# An antibody Fv against molluscan LAMTOR5

The starting design is an antibody Fv modelled across a helix and neighbouring strands of its target, molluscan late endosomal/lysosomal adaptor and MAPK and MTOR activator 5 (LAMTOR5).

Target sequence: MEKSLEKHLEETFKIPGVSGIICTDEQGLCLASKGVSNSNCSGSIASVAQQAEHLRKTSNSPSIYIESENGNLLIGRRENITMAIFKSD

Starting design: VH: QVQLQQSGPRLVRPSQTLSLTCAISGDSISGAFTAWSWIRQSPSRGLEWLGRTFLSSKWYNDYAVSVKSRITVNPDTSRNQFTLQLNSVTPEDTALYYCAREVFSVFNFVIDYWGQGTLVTVSS VL: QSALTQPASVSGSPGQSITISCTGTSSNIGRFNPVSWYQQHPDKAPKVLLYDDSKRPSGVSSRFSGSKSGNTASLTISGLQAEDQADYHCSSQGSNFTFVFGGGTKLTVL

Every structure and binding verdict here comes from computation, not experiment. Numbering runs sequentially along each chain. Binder residues are marked VH or VL, and all others belong to the target.

VH Phe104, VH Val106 and VH Phe107 cover a largely hydrophobic patch that includes Leu74, Met83 and Ile85. VL Phe32 and VL Phe97 lie along the helix, VH CDR2 surrounds Pro16, and VL Asp53 pairs with Arg78. Each round is compared with the baseline, the best design so far.

## The helix and the interface rim

Problem 1. What does VL Arg31→Asp do?

Solution. The modelled interface deteriorates. The backbone hydrogen bond to Arg78 survives, but VH Phe104 leaves Thr12 and VL Gln93 loses its bond to Lys3. An acid may be poorly suited to a site near Glu2.

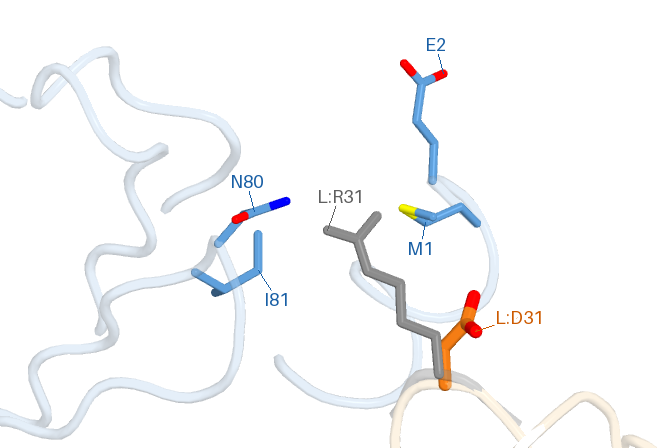
VL Arg31→Asp near Glu2 and Ile81, with the old side chain gray, the new one orange and target residues blue. Here and below, any dashes link polar atoms that lie close in one sampled model; the discussion ignores those that don't recur across predictions.

Problem 2. How does VL Phe97→Asn fare?

Solution. It is predicted to weaken binding. The ring rests against His8, Glu11, Thr12 and Ile15, whereas asparagine only touches Ile15 and bonds to the Glu11 backbone. That bond apparently cannot replace broad aromatic packing.

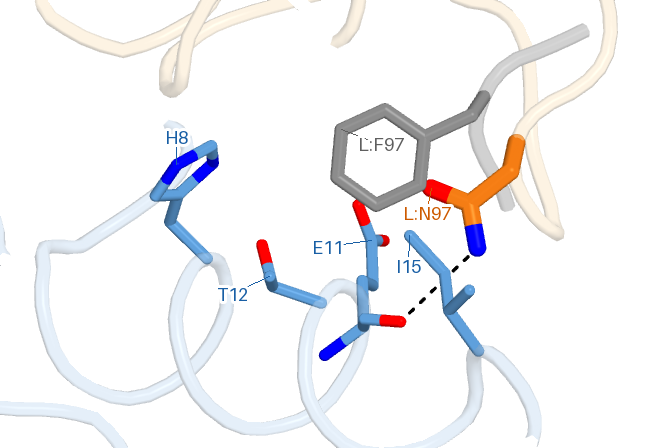
VL Phe97→Asn beside His8, Glu11, Thr12 and Ile15.

Problem 3. What follows from VH Ala32→Asn + VH Ser57→Asn + VL Ile29→Met?

Solution. The modelled interface improves, and this becomes the baseline. VH Asn32 hydrogen-bonds to Tyr65, where alanine only packed. VH Asn57 makes a backbone bond to Asp89, which serine merely grazed. Neither residue at VL 29 holds a steady target contact. No replacement can be credited individually.

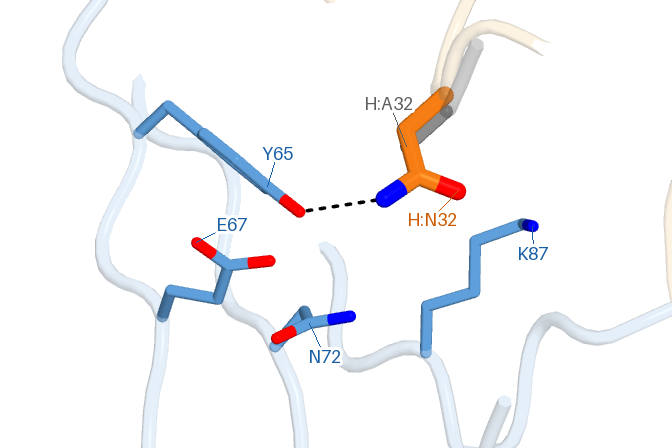
VH Ala32→Asn near Tyr65, Glu67 and Lys87.

Problem 4. What about VH Ser56→Ala + VL Arg31→Asn + VL Asn96→Asp?

Solution. Predicted binding weakens greatly. In the baseline, VH Ser56 bonds to Asp89 and the Pro16 backbone, VL Arg31 forms a salt bridge with Glu79, and VL Asn96 brushes Glu11 and Lys14. Losing a hydroxyl and a positive charge may matter, but the variant cannot be placed reliably, so its contacts are unknown.

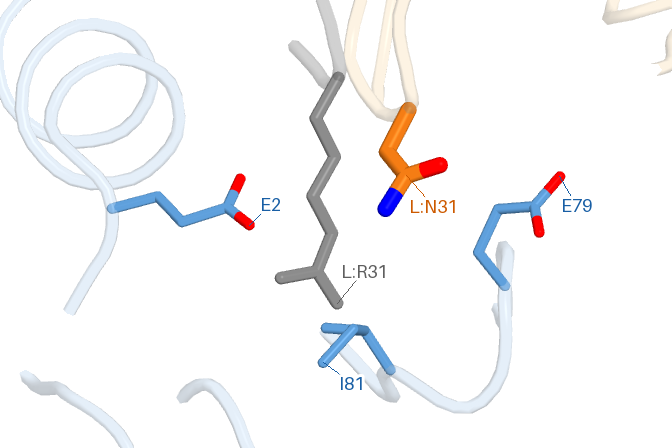
VL Arg31→Asn near Glu2, Glu79 and Ile81.

Problem 5. How does the interface respond to VH Ser105→Leu?

Solution. It improves in the model, and leucine joins the baseline. Serine skims Ser63, and leucine only skims Ser63 and Tyr65, so direct contacts explain little. The benefit may be indirect: VL Asp52 gains a salt bridge with Arg78, although VH Asn32 loses its bond to Tyr65.

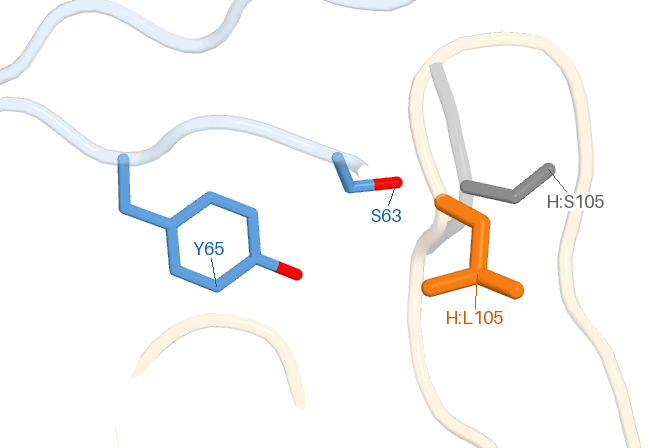
VH Ser105→Leu beside Ser63 and Tyr65.

## Around Pro16, Arg78 and the helix edge

Problem 6. What is the effect of VL Gly30→Glu?

Solution. Predicted binding is about the same, so the baseline stays. A glancing contact with Arg78 gives way to one with Ser4, and the new charge finds no steady partner.

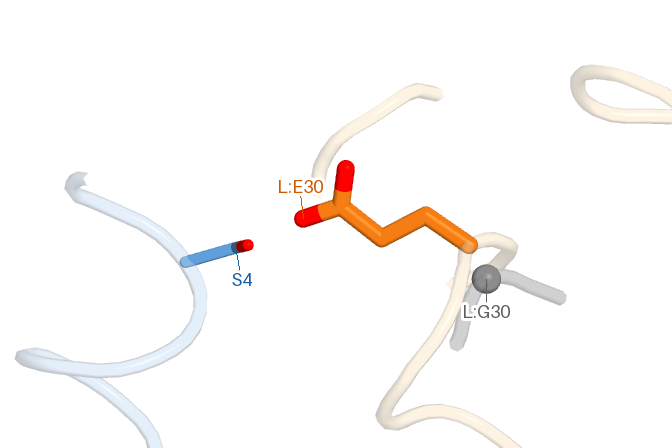
VL Gly30→Glu near Ser4.

Problem 7. What comes of VH Phe54→Leu + VH Ser56→Asp + VL Gly94→Ala?

Solution. The modelled interface holds level, and none is kept. Leucine packs against Pro16 as phenylalanine does. Aspartate bonds to the Gly17 backbone, perhaps offsetting serine's lost bonds to Pro16 and Asp89. VL 94 still has no lasting target contact.

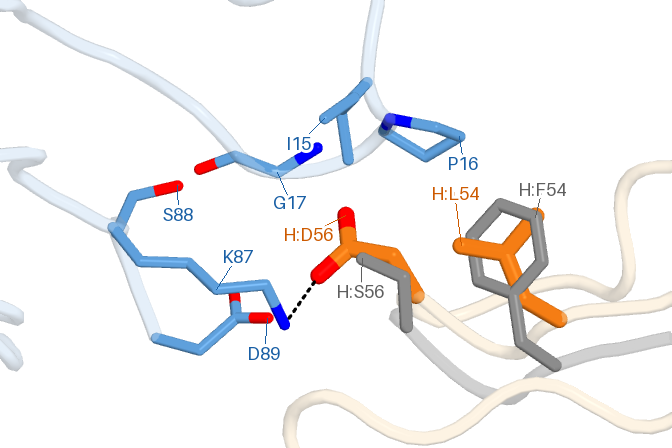
VH Ser56→Asp + VH Phe54→Leu around Pro16, Gly17 and Asp89.

Problem 8. How does VL Ser95→Ala compare?

Solution. Predicted binding hardly changes, and serine stays. Both residues only graze Glu11, so the hydroxyl seems dispensable.

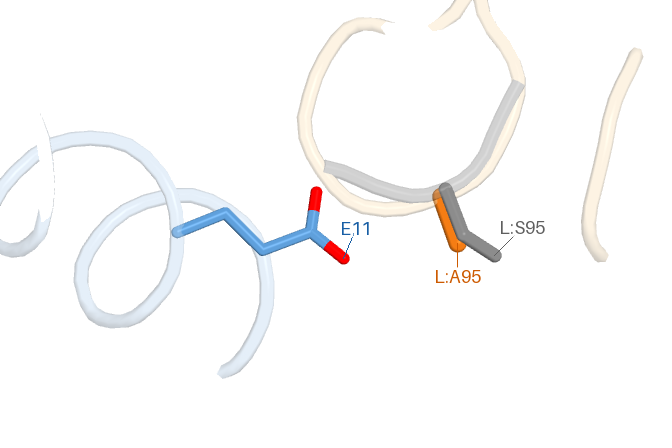
VL Ser95→Ala beside Glu11.

Problem 9. What happens with VL Asp53→Glu?

Solution. The modelled interface is comparable, leaving the baseline unchanged. Either acid pairs with Arg78 while lying near the like-charged Glu79, so extra length appears to offer no net advantage. VL Asp52 loses its own bridge to Arg78.

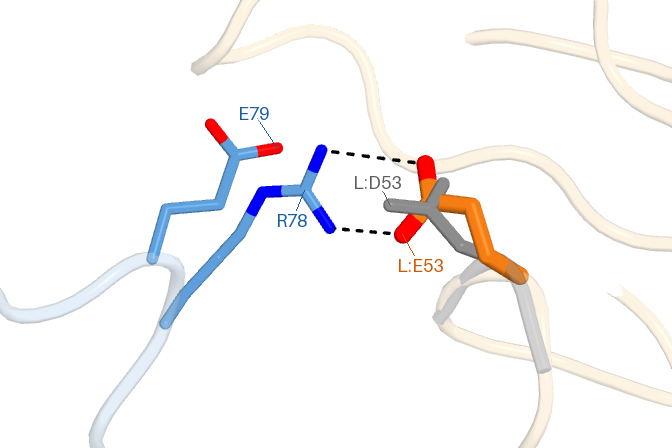
VL Asp53→Glu near Arg78 and Glu79.

Problem 10. What does VL Pro34→Phe do?

Solution. It is predicted to strengthen binding and is carried forward. Both residues pack against Arg78, but an aromatic face may suit the flat, cationic guanidinium group better. VH CDR3 also gains hydrogen bonds: VH Asn108 and the VH Leu105 backbone reach Arg78, and the VH Phe107 backbone reaches His8. VL Arg31 gives up its backbone bond to Arg78.

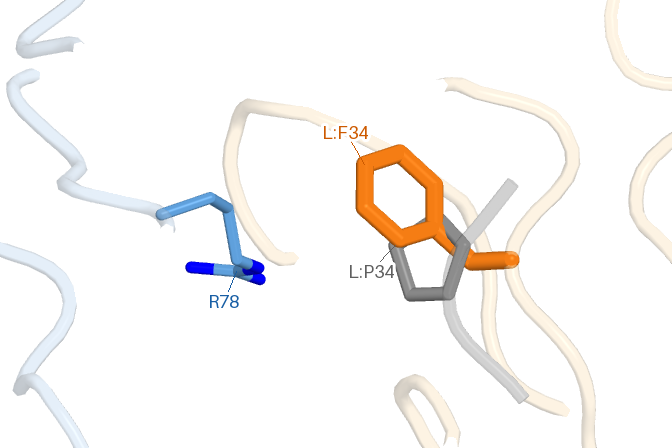
VL Pro34→Phe beside Arg78.

Problem 11. How does VH Ser56→Gly fare?

Solution. The modelled interface deteriorates sharply. Serine in this baseline bonds to Lys87 and the Pro16 backbone, while glycine scarcely reaches Pro16 and Gly17. The VH CDR3 bonds to Arg78 also disappear. Since aspartate is tolerated in round 7's combination, this site probably favors a hydrogen-bonding side chain.

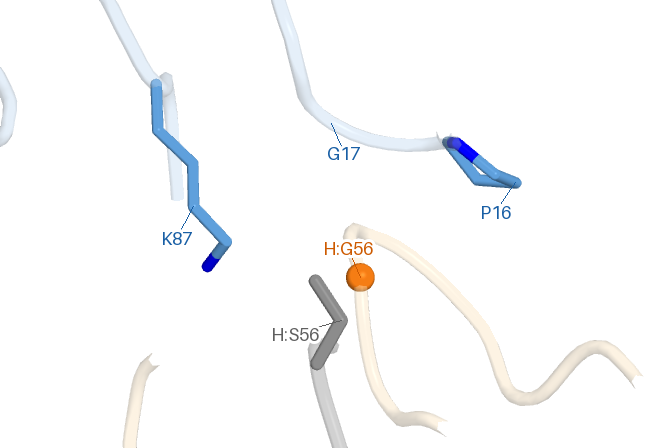
VH Ser56→Gly near Pro16, Gly17 and Lys87.

## The helix face, the strands and VH CDR2

Problem 12. What does VL Phe97→Asn do on the present baseline?

Solution. Binding is predicted to weaken greatly. Packing along the helix dwindles to faint contact with Glu11 and Ile15, and the binder shifts. Together with round 2, this suggests that the ring anchors the Fv.

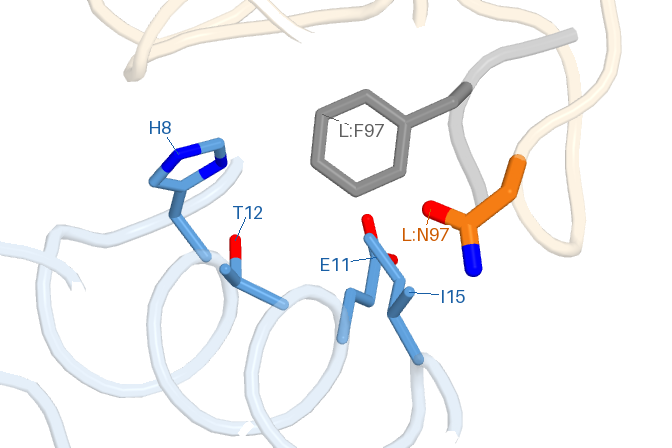
VL Phe97→Asn with His8, Glu11, Thr12 and Ile15.

Problem 13. What results from VH Val106→Ile + VL Ser95→Arg + VL Phe97→Asn?

Solution. The modelled interface deteriorates severely. Isoleucine gains Ser63 and Met83 but loses Ile85, arginine drops serine's light contacts with Lys7 and Glu11, and the binder moves. VL Asn97 touches Ile15 and bonds to the Glu11 backbone. The missing ring could suffice to explain the result, given round 12.

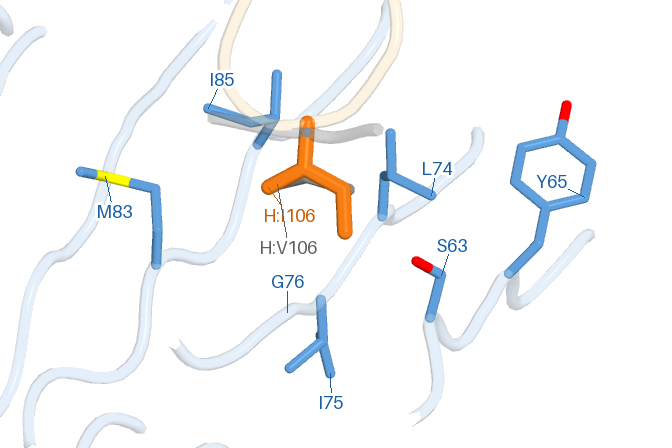
VH Val106→Ile among Ser63, Leu74, Met83 and Ile85.

Problem 14. How does VL Phe32→Leu compare?

Solution. Predicted binding is much weaker. Leucine keeps Leu5 and His8 and trades Ser4 for Lys3, while VH loses hydrogen bonds to Lys87, Tyr65 and Arg78. Phenylalanine's particular shape may help seat both chains.

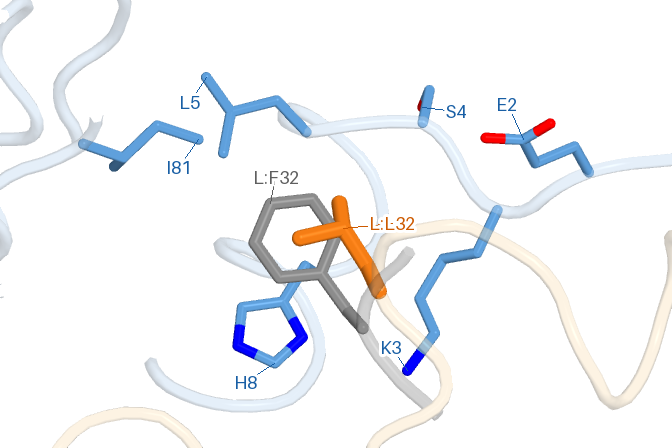
VL Phe32→Leu beside Lys3, Ser4, Leu5 and His8.

Problem 15. What follows from VL Asn96→Gly?

Solution. Little changes in predicted binding, and the baseline stands. Glycine loses the packing against Glu11 and the bond to Lys14 but keeps the backbone bond to Glu11. The side chain seems to contribute little overall.

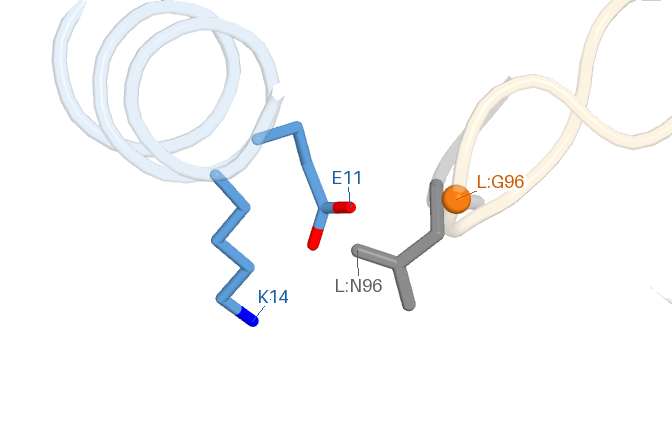
VL Asn96→Gly near Glu11 and Lys14.

Problem 16. What about VH Leu105→Ile + VH Phe107→Leu + VL Phe32→Trp?

Solution. The combination is predicted to weaken binding greatly. VH Ile105 lacks the backbone bond to Arg78. VH Leu107 retains Arg78 and Met83 but no longer covers Gly76, Arg77 or Ile81. Tryptophan extends its contacts to Lys3, Arg78 and Ile81, without rescuing the variant. The individual effects cannot be separated.

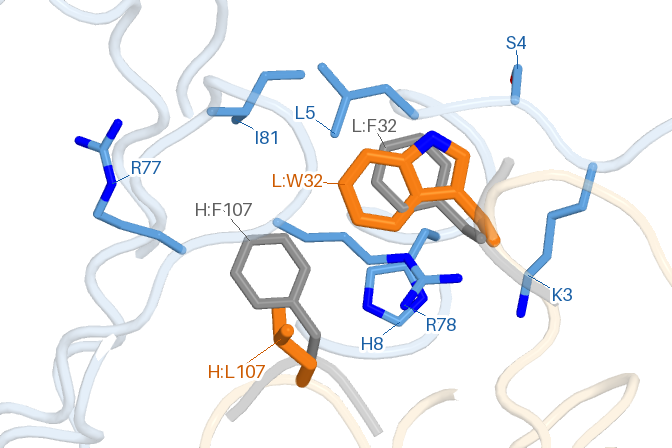
VL Phe32→Trp + VH Phe107→Leu around Leu5, His8, Arg78 and Ile81.

Problem 17. What is the effect of VH Tyr60→Ile?

Solution. The modelled interface deteriorates sharply. Tyrosine rests against Pro16, whereas isoleucine makes no steady contact and the binder shifts. Proline stacks well on aromatic rings, an arrangement that a shorter, branched side chain probably cannot replace.

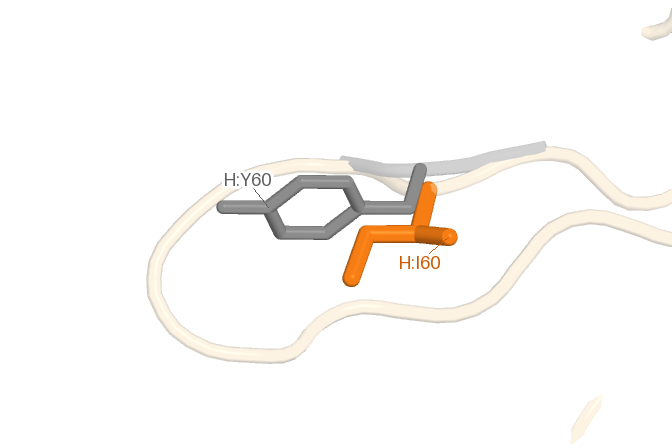
VH Tyr60→Ile, with the old binder laid onto the new pose and no target residue close enough to draw.

## What the target wants

The best design is that of round 10, whose modelled interface is confidently placed and far better than the starting one. It carries VH Ala32→Asn + VH Ser57→Asn + VH Ser105→Leu + VL Ile29→Met + VL Pro34→Phe.

Final design: VH: QVQLQQSGPRLVRPSQTLSLTCAISGDSISGNFTAWSWIRQSPSRGLEWLGRTFLSNKWYNDYAVSVKSRITVNPDTSRNQFTLQLNSVTPEDTALYYCAREVFLVFNFVIDYWGQGTLVTVSS VL: QSALTQPASVSGSPGQSITISCTGTSSNMGRFNFVSWYQQHPDKAPKVLLYDDSKRPSGVSSRFSGSKSGNTASLTISGLQAEDQADYHCSSQGSNFTFVFGGGTKLTVL

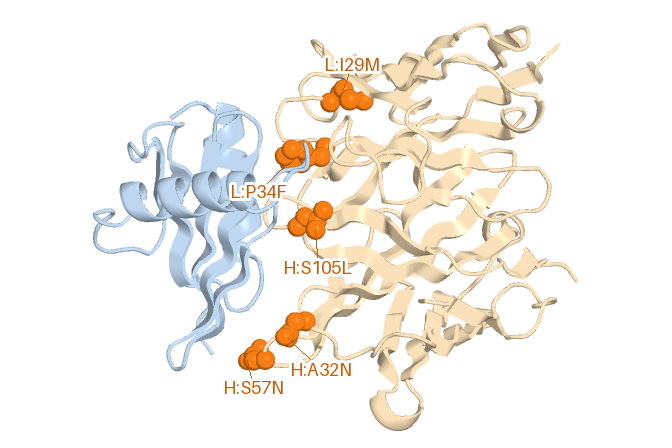
The final complex, with the target pale blue, the binder pale orange and side chains that differ from the start as orange spheres.

The predictions favor phenylalanine at VL 32 and VL 97 along the helix, phenylalanine at VL 34 against Arg78, and tyrosine at VH 60 against Pro16. Hydrophobic VH Phe104, VH Val106 and VH Phe107 cover the strands, though no round tests them alone, and leucine is preferred to serine at VH 105.

Among polar sites, the predictions favor a hydrogen-bonding side chain at VH 56 and arginine at VL 31, which pairs with Glu2 and Glu79. They tolerate the replacements tried at VL 30, VL 53, VL 95 and VL 96. They argue against an acid at VL 31, glycine at VH 56, and smaller, nonaromatic side chains at VL 32, VL 97 or VH 60.